Designing a minibinder against a TraR/DksA zinc finger protein

A phenylalanine lies along a helix of the target, a bacterial TraR/DksA C4-type zinc finger protein, with leucines nearby and charged residues on either side. An 87-residue minibinder meets this surface with two helices and the loop between them. All structures and binding effects described here are computed, and none is measured.

Target sequence: MPLKKKDLKRFRDLLEEKKAALLQNAQRTLHEDMALDSADLPDEMDLASSEYLQSFTFRLRGREKTFLKKIDHALAKLDGGSFGVCEECSEEISLKRLDARPETALCIRCKEDQEKVEKAYG

Starting binder: MSEIERLRQRRREEMAELLARVMRAYLEAGRQAGEDPEEVMNGLSPALRAAMEYIDAAIPSERIERLKASFERLMREDLEAYRAEFQ

In silico complex, binder last:
């Protein structure tokens, strides 16, 4: 089922909206990071909690970066004319799936197959 | 309470608040990306435990009680909504 030009514009707008929300969310958590100052005389609990926060923030940034790459990849596919085509099997990705996850590179079947392999390997 | 203890309490409240925001952002990032909520929770679980221990060590205050309620809501309501959407 080929995508119409109005569908492609709608998905571009949706991807741009998701990108803006992601970047705004990242900015909000970034400017609120706290560094412990020795003048505050932090105890062992304060230092351990700061290390957990920094570690967790780093993992969050990694997940955000991965999601941003998926969004940018989907936007590039819109520009290149391959948006909505599964990268594994080359079949069209359903509108329902694209409406929910416009950043997806795989149809639901190939995504499920990929997840089975990843779980069996781990 | 001494000035040093007051500074430590304020710092702990701010740190706990930031932890709660980061954990919520982590859950929301997984939800937006369509990730399996159980896999997202596996990544959260150690940080959530550490955050609860940190909050339990803090001097009680209305701010801390609101943070505890926020964590409880996160685990009871927001995660269940995410699980339902994933289905």
């Amino acid at each position: 089922m080929p995508l119409k030009k109005k569908d492609l514009k709608r998905f571009r707008d949706l991807l741009e909206e998701k990108k803006a929300a992601l970047l705004q969310n990242a900015q909000r958590t970034l400017h609120e990071d706290m560094a412990l100052d020795s003048a505050d005389l932090p105890d062992e609990m304060d230092l351990a909690s700061s290390e957990y926060l920094q570690s967790f923030t780093f993992r969050l940034r990694g997940r955000e970066k991965t999601f941003l790459k998926k969004i940018d990849h989907a936007l590039a596919k819109l520009d290149g004319g391959s948006f909505g085509v599964c990268e594994e099997c080359s079949e069209e990705i359903s509108l329902k799936r694209l409406d929910a996850r416009p950043e997806t590179a795989l149809c639901i079947r190939c995504k499920e197959d990929q997840e089975k392999v990843e779980k069996a390997y781990g | 309470m001494s000035e040093i203890e007051r500074l430590r309490q304020r710092r702990r409240e701010e740190m706990a608040e930031l932890l709660a925001r980061v954990m919520r952002a982590y859950l929301e990032a997984g939800r937006q990306a369509g990730e399996d909520p159980e896999e997202v929770m596996n990544g959260l679980s150690p940080a959530l435990r550490a955050a609860m221990e940190y909050i339990d060590a803090a001097i009680p205050s209305e701010r801390i009680e609101r943070l505890k309620a926020s964590f409880e809501r996160l685990m009871r309501e927001d995660l269940e909504a995410y699980r339902a959407e994933f289905q």

Every mutation is in the binder. Each mutant is made from, and compared with, the baseline, meaning the best design so far.

1. What does p.Glu53Ala do in helix 2? Prediction: the ranking is about the same. The glutamate has no steady target partner, and alanine only grazes target Met45, so there seems little to lose or gain. Binder Met15 picks up a contact with target Ser49, but the baseline stays.

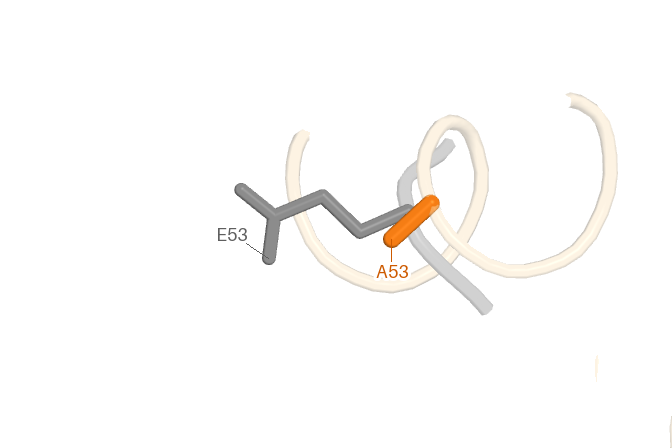
Close-up of p.Glu53Ala, with the old side chain gray and the new one orange; target residues, blue in these close-ups, are too distant to be drawn here. In every panel, a dashed line is a polar contact in that particular model; the description keeps to bonds found in a majority of the models.

2. How does p.Met15Phe fare in helix 1? Prediction: it ranks worse and is dropped. Methionine rests against target Leu36, whereas the mutant cannot be placed reliably on the target. A rigid ring may fit poorly where a flexible chain can adapt.

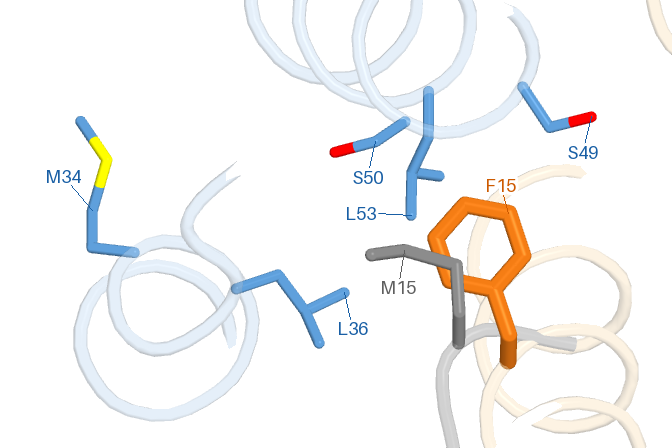
Close-up of p.Met15Phe with target Met34, Leu36, Ser49, Ser50 and Leu53.

3. What follows from p.Glu35Gln in the loop? Prediction: affinity falls sharply, and the baseline stays. Glutamate forms a salt bridge with target Arg63, and with glutamine the modelled complex becomes uncertain. The two side chains have nearly the same shape, which suggests that the negative charge is what matters.

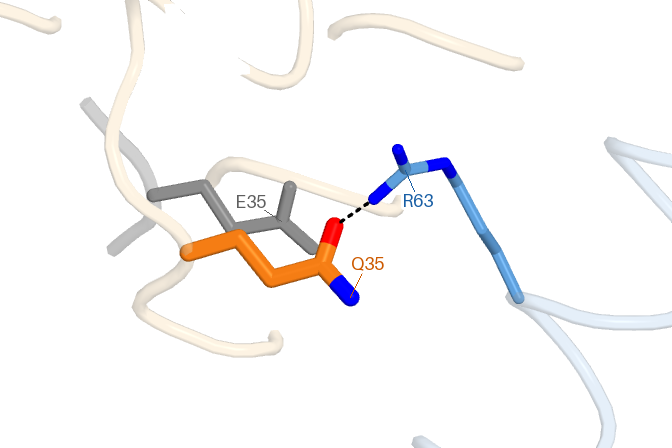
Close-up of p.Glu35Gln with target Arg63.

4. What is the effect of p.Arg12Val in helix 1? Prediction: it is strongly negative, so the mutant is discarded. Arginine forms salt bridges with target Asp43 and Asp46, while the valine mutant has no dependable placement. Short and uncharged, valine probably cannot serve this acidic patch, and it also suits a helix less well.

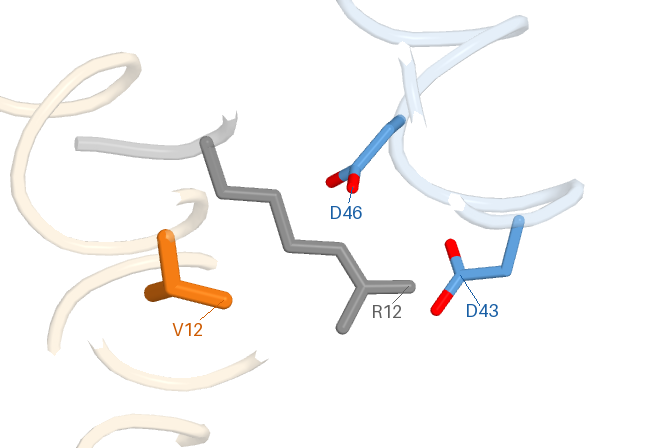
Close-up of p.Arg12Val with target Asp43 and Asp46.

5. How does p.Arg24Ala in helix 1 compare? Prediction: it ranks better and becomes the baseline. The arginine has no steady target contact, and alanine just brushes target Arg28. Elsewhere, the backbone of binder Ala25 gains a hydrogen bond to target Asn25, binder Gln32 meets target Ala21, and binder Ala57 meets target Met45. Removing a bulky positive group near a target arginine may let the helix settle closer.

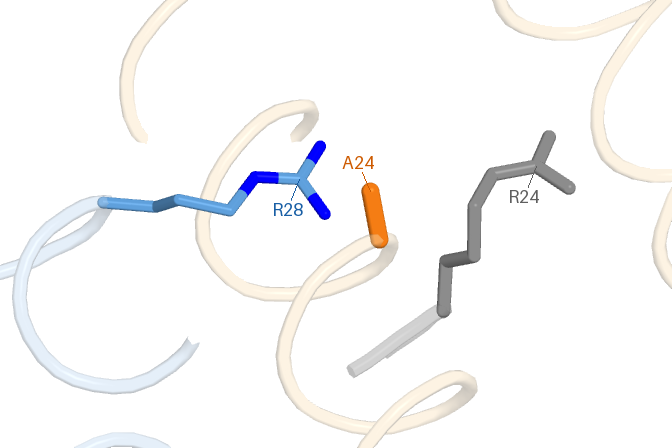
Close-up of p.Arg24Ala with target Arg28.

6. What happens with p.Tyr54Phe in helix 2? Prediction: the mutant ranks far worse and is set aside. Tyrosine lies against target Met45, Asp46 and Ser49 and hydrogen-bonds to both the side chain and backbone of Asp46. Phenylalanine lacks the hydroxyl, and its complex cannot be modelled with confidence. This particular baseline may depend on those bonds.

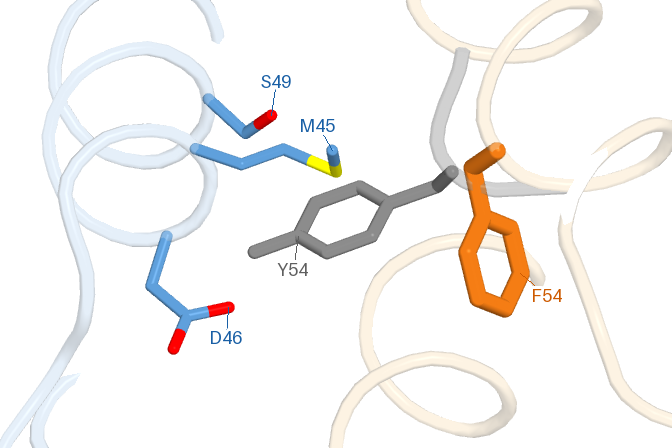
Close-up of p.Tyr54Phe with target Met45, Asp46 and Ser49, the mutant laid onto the earlier design's pose.

7. Does p.Leu44Ile in helix 2 make a difference? Prediction: affinity is essentially unchanged, and leucine stays. Both isomers make only glancing contact with target Phe56, so moving the branch point probably alters little at the interface.

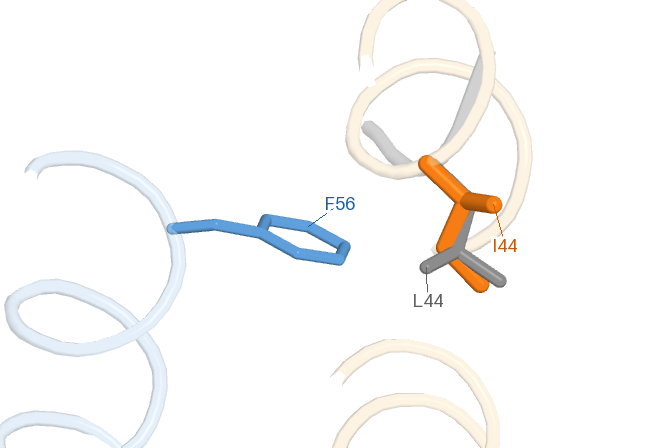
Close-up of p.Leu44Ile with target Phe56.

8. What comes of p.Ala24Glu/p.Ala33Asn/p.Glu53Asn, spread over both helices? Prediction: the combined effect is negative, and none is kept. Binder position 33 trades its contact with target Phe67 for a hydrogen bond to the backbone of target Arg63. Positions 24 and 53 still only skim target Arg28 and Met45, respectively. Binder Glu35 gains packing against target Arg63, while binder Tyr26 loses a hydrogen bond to target Arg59. Giving up a nonpolar contact could be costly, but no single mutation can be blamed.

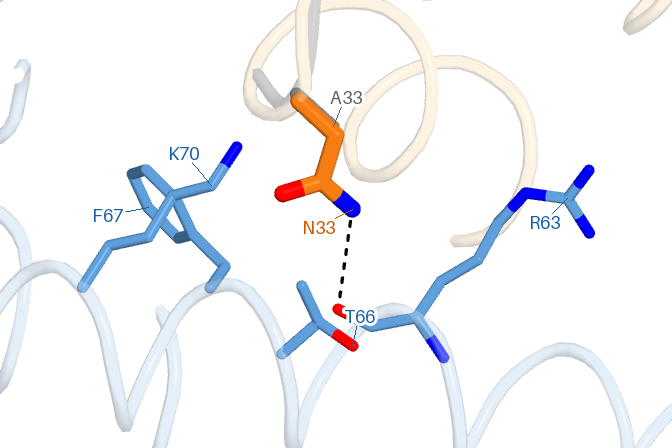
Close-up of p.Ala33Asn with target Arg63, Thr66, Phe67 and Lys70, the old binder laid onto the new pose.

9. Where does p.Ala29Leu in helix 1 leave the design? Prediction: affinity rises, and this mutant becomes the baseline. Alanine hardly reaches target Asn25 and Leu60, whereas leucine nestles against target Arg63, Glu64 and Phe67. It plausibly fills space beside the aromatic ring and the nonpolar stems of the charged residues. Binder Ile4 also gains contact with target Leu41, while binder Tyr26 loses its packing against target Arg59.

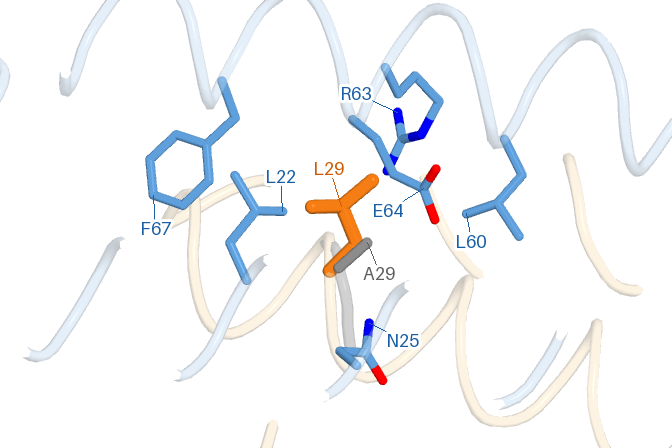
Close-up of p.Ala29Leu with target Leu22, Asn25, Leu60, Arg63, Glu64 and Phe67.

10. What does p.Tyr54Phe do on this baseline? Prediction: the effect is neutral, and tyrosine stays. The ring keeps its contact with target Ser49 but loses Met45 and Asp46, including the hydrogen bond. Binder Met23 gains contact with target Phe56, and binder Arg11 loses packing against target Asp40. The contrast with mutant 6 suggests that Leu29 makes the interface less reliant on the hydroxyl.

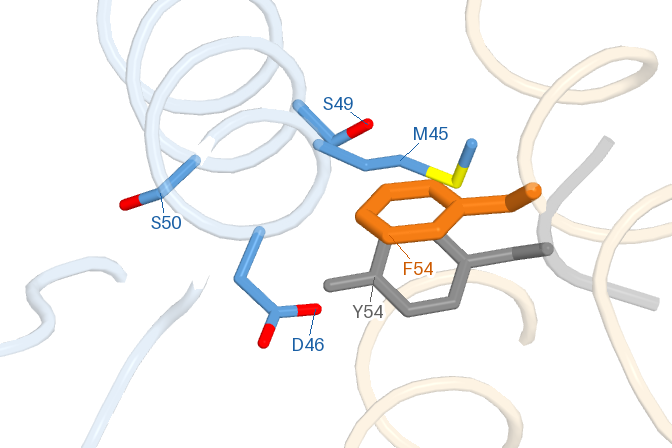
Close-up of p.Tyr54Phe with target Met45, Asp46, Ser49 and Ser50.

11. What is the result of p.Tyr26Ala in helix 1? Prediction: it ranks about level with the baseline and is not adopted. Tyrosine lies against target Phe56, Leu60 and Arg63. Alanine keeps the Phe56 contact and hydrogen-bonds to Arg63 through its backbone, while binder Met15 gains contact with target Met34. Despite its spread across the surface, the large ring appears dispensable.

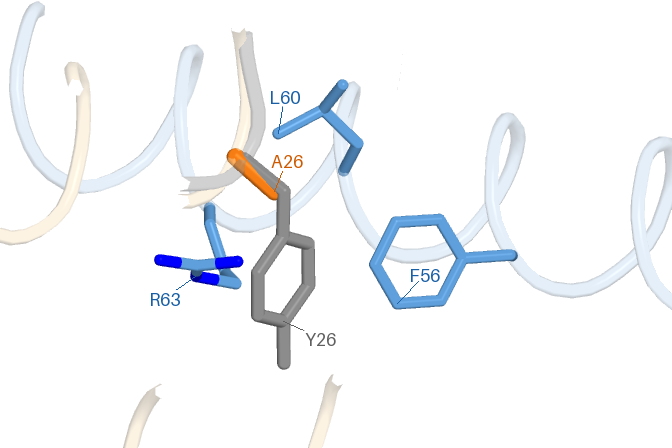
Close-up of p.Tyr26Ala with target Phe56, Leu60 and Arg63.

12. And p.Ala25Gly, next door in the same helix? Prediction: there is no appreciable change in affinity, so alanine remains. The hydrogen bond to target Asn25 survives, presumably because it uses the binder's backbone. Binder Met15 exchanges target Ser49 for Met34, binder Met23 meets target Phe56, and binder Arg21 hydrogen-bonds to the backbone of target Leu30, all without net benefit.

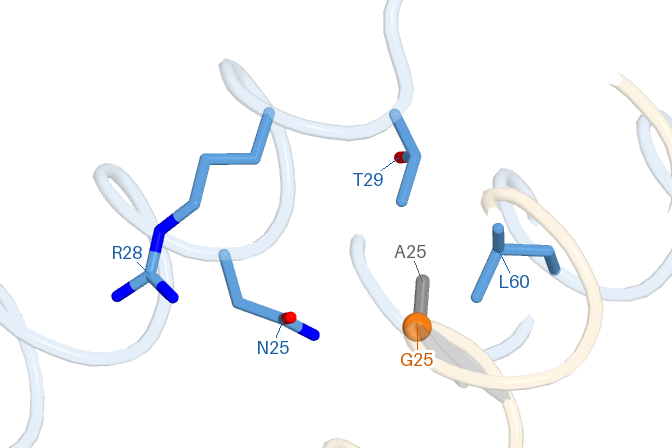
Close-up of p.Ala25Gly with target Asn25, Arg28, Thr29 and Leu60.

13. How does p.Tyr26Ala/p.Arg49Lys/p.Glu53Ala perform across the two helices? Prediction: the combination improves binding, and all three mutations enter the baseline. Binder Ala26 retains only target Phe56, position 49 has no steady partner before or after, and position 53 still grazes target Met45. Farther off, binder Arg21 gains contact with target Arg28, and new backbone-mediated hydrogen bonds join binder Gln32 to target Arg101 and binder Tyr54 to target Asp46. Binder Ile4 and Ala47 lose target Leu41 and Phe56, respectively, and binder Arg12 loses its bridge to target Asp43. The binder may be reseating itself. Each alanine mutation was neutral alone on an earlier baseline, and the lysine is never tested alone, so the credit cannot be assigned.

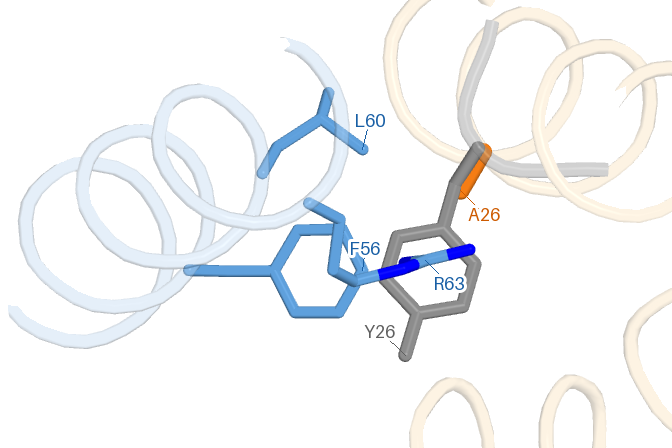
Close-up of p.Tyr26Ala, from the triple mutant, with target Phe56, Leu60 and Arg63.

14. What does p.Met15Ser bring to helix 1? Prediction: it impairs binding and is not kept. Methionine lies against target Leu36 and Ser49, whereas serine merely brushes target Asp46. Binder Arg12 bridges to target Asp43 again, and binder Arg21 gains a bridge to target Asp33 while losing target Arg28. Together with mutant 2, this suggests that position 15 needs nonpolar reach with some flexibility.

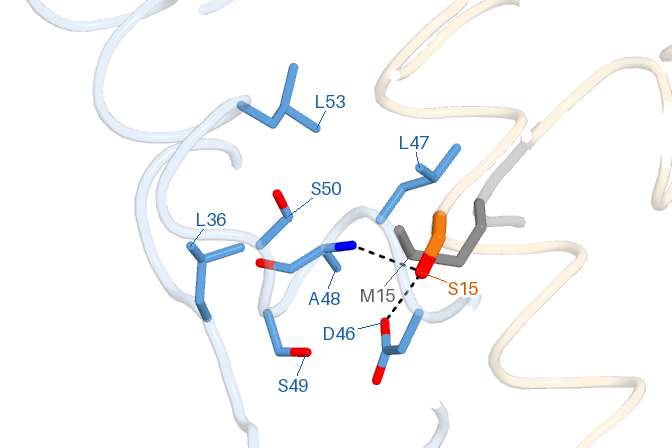
Close-up of p.Met15Ser with target Leu36, Asp46, Leu47, Ala48, Ser49, Ser50 and Leu53.

15. What about p.Arg21Lys/p.Ala26Gly/p.Glu35Trp in helix 1 and the loop? Prediction: the effect is strongly negative, and the baseline stands. Beforehand, binder Arg21 lies against target Arg28 and bridges to target Glu32, binder Ala26 touches target Phe56, and binder Glu35 bridges to target Arg63. The mutant has no trustworthy bound arrangement. Losing the charge at position 35 echoes mutant 3, though the other mutations may contribute.

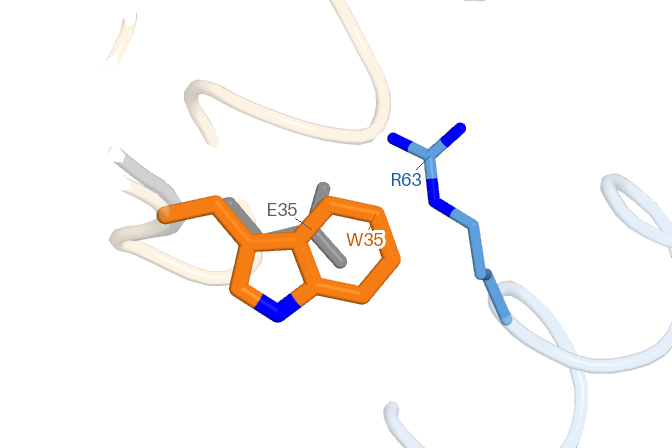
Close-up of p.Glu35Trp with target Arg63, the mutant laid onto the earlier design's pose.

16. How does p.Ala50Leu in helix 2 turn out? Prediction: the ranking holds about steady, and alanine is retained. Alanine only skims target Ser49, while leucine lies against both Ser49 and target Tyr52. Binder Leu29, however, loses contact with target Leu60, which may offset the gain.

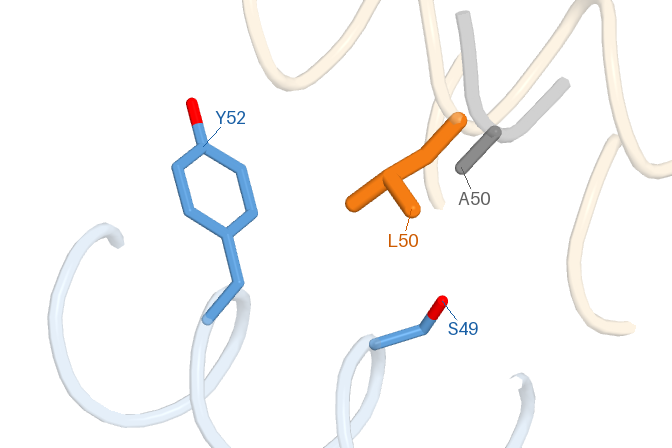
Close-up of p.Ala50Leu with target Ser49 and Tyr52.

The best design overall is mutant 13, which carries p.Arg24Ala/p.Tyr26Ala/p.Ala29Leu/p.Arg49Lys/p.Glu53Ala. It ranks far better than the start, and its interface is predicted with confidence.

Final binder: MSEIERLRQRRREEMAELLARVMAAALELGRQAGEDPEEVMNGLSPALKAAMAYIDAAIPSERIERLKASFERLMREDLEAYRAEFQ

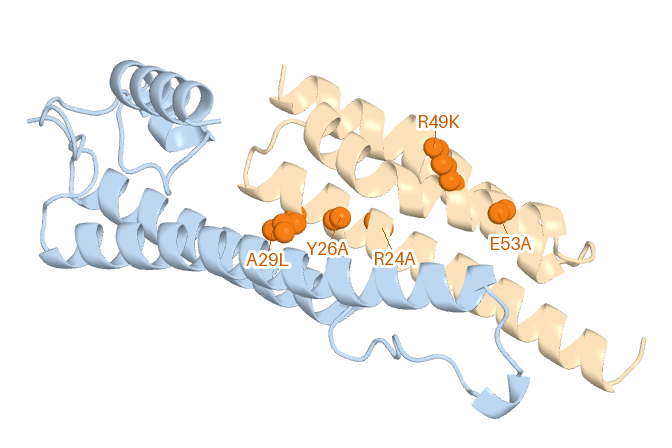
The whole final complex, with the target pale blue, the binder pale orange and the side chains that differ from the start as orange spheres.

What does this target want from a binder? The predictions favor a nonpolar strip along helix 1: flexible Met15 against target Leu36, Leu18, Leu19 and Val22 around target Leu53, Leu29 beside target Leu60, Arg63 and Glu64, and Ala33 against target Phe67. Target Phe56 is covered by binder Val22, Ala26 and Leu44, with no aromatic partner required. Of these positions, 18, 19 and 22 are supported by modelled contacts alone.

Around that strip, the predictions favor a negative charge at binder position 35, facing target Arg63, and arginine near the target's acidic patch. Binder Arg12 matters in the starting design, although Arg11 supplies the salt bridge to target Asp46 in the final one. Alanine suits position 24 better than arginine, and tyrosine is the safer choice at 54, even though its hydroxyl is not needed on every baseline. The changes to avoid are removing the charge at 35, placing valine at 12, and replacing Met15 with a rigid ring or a small polar side chain.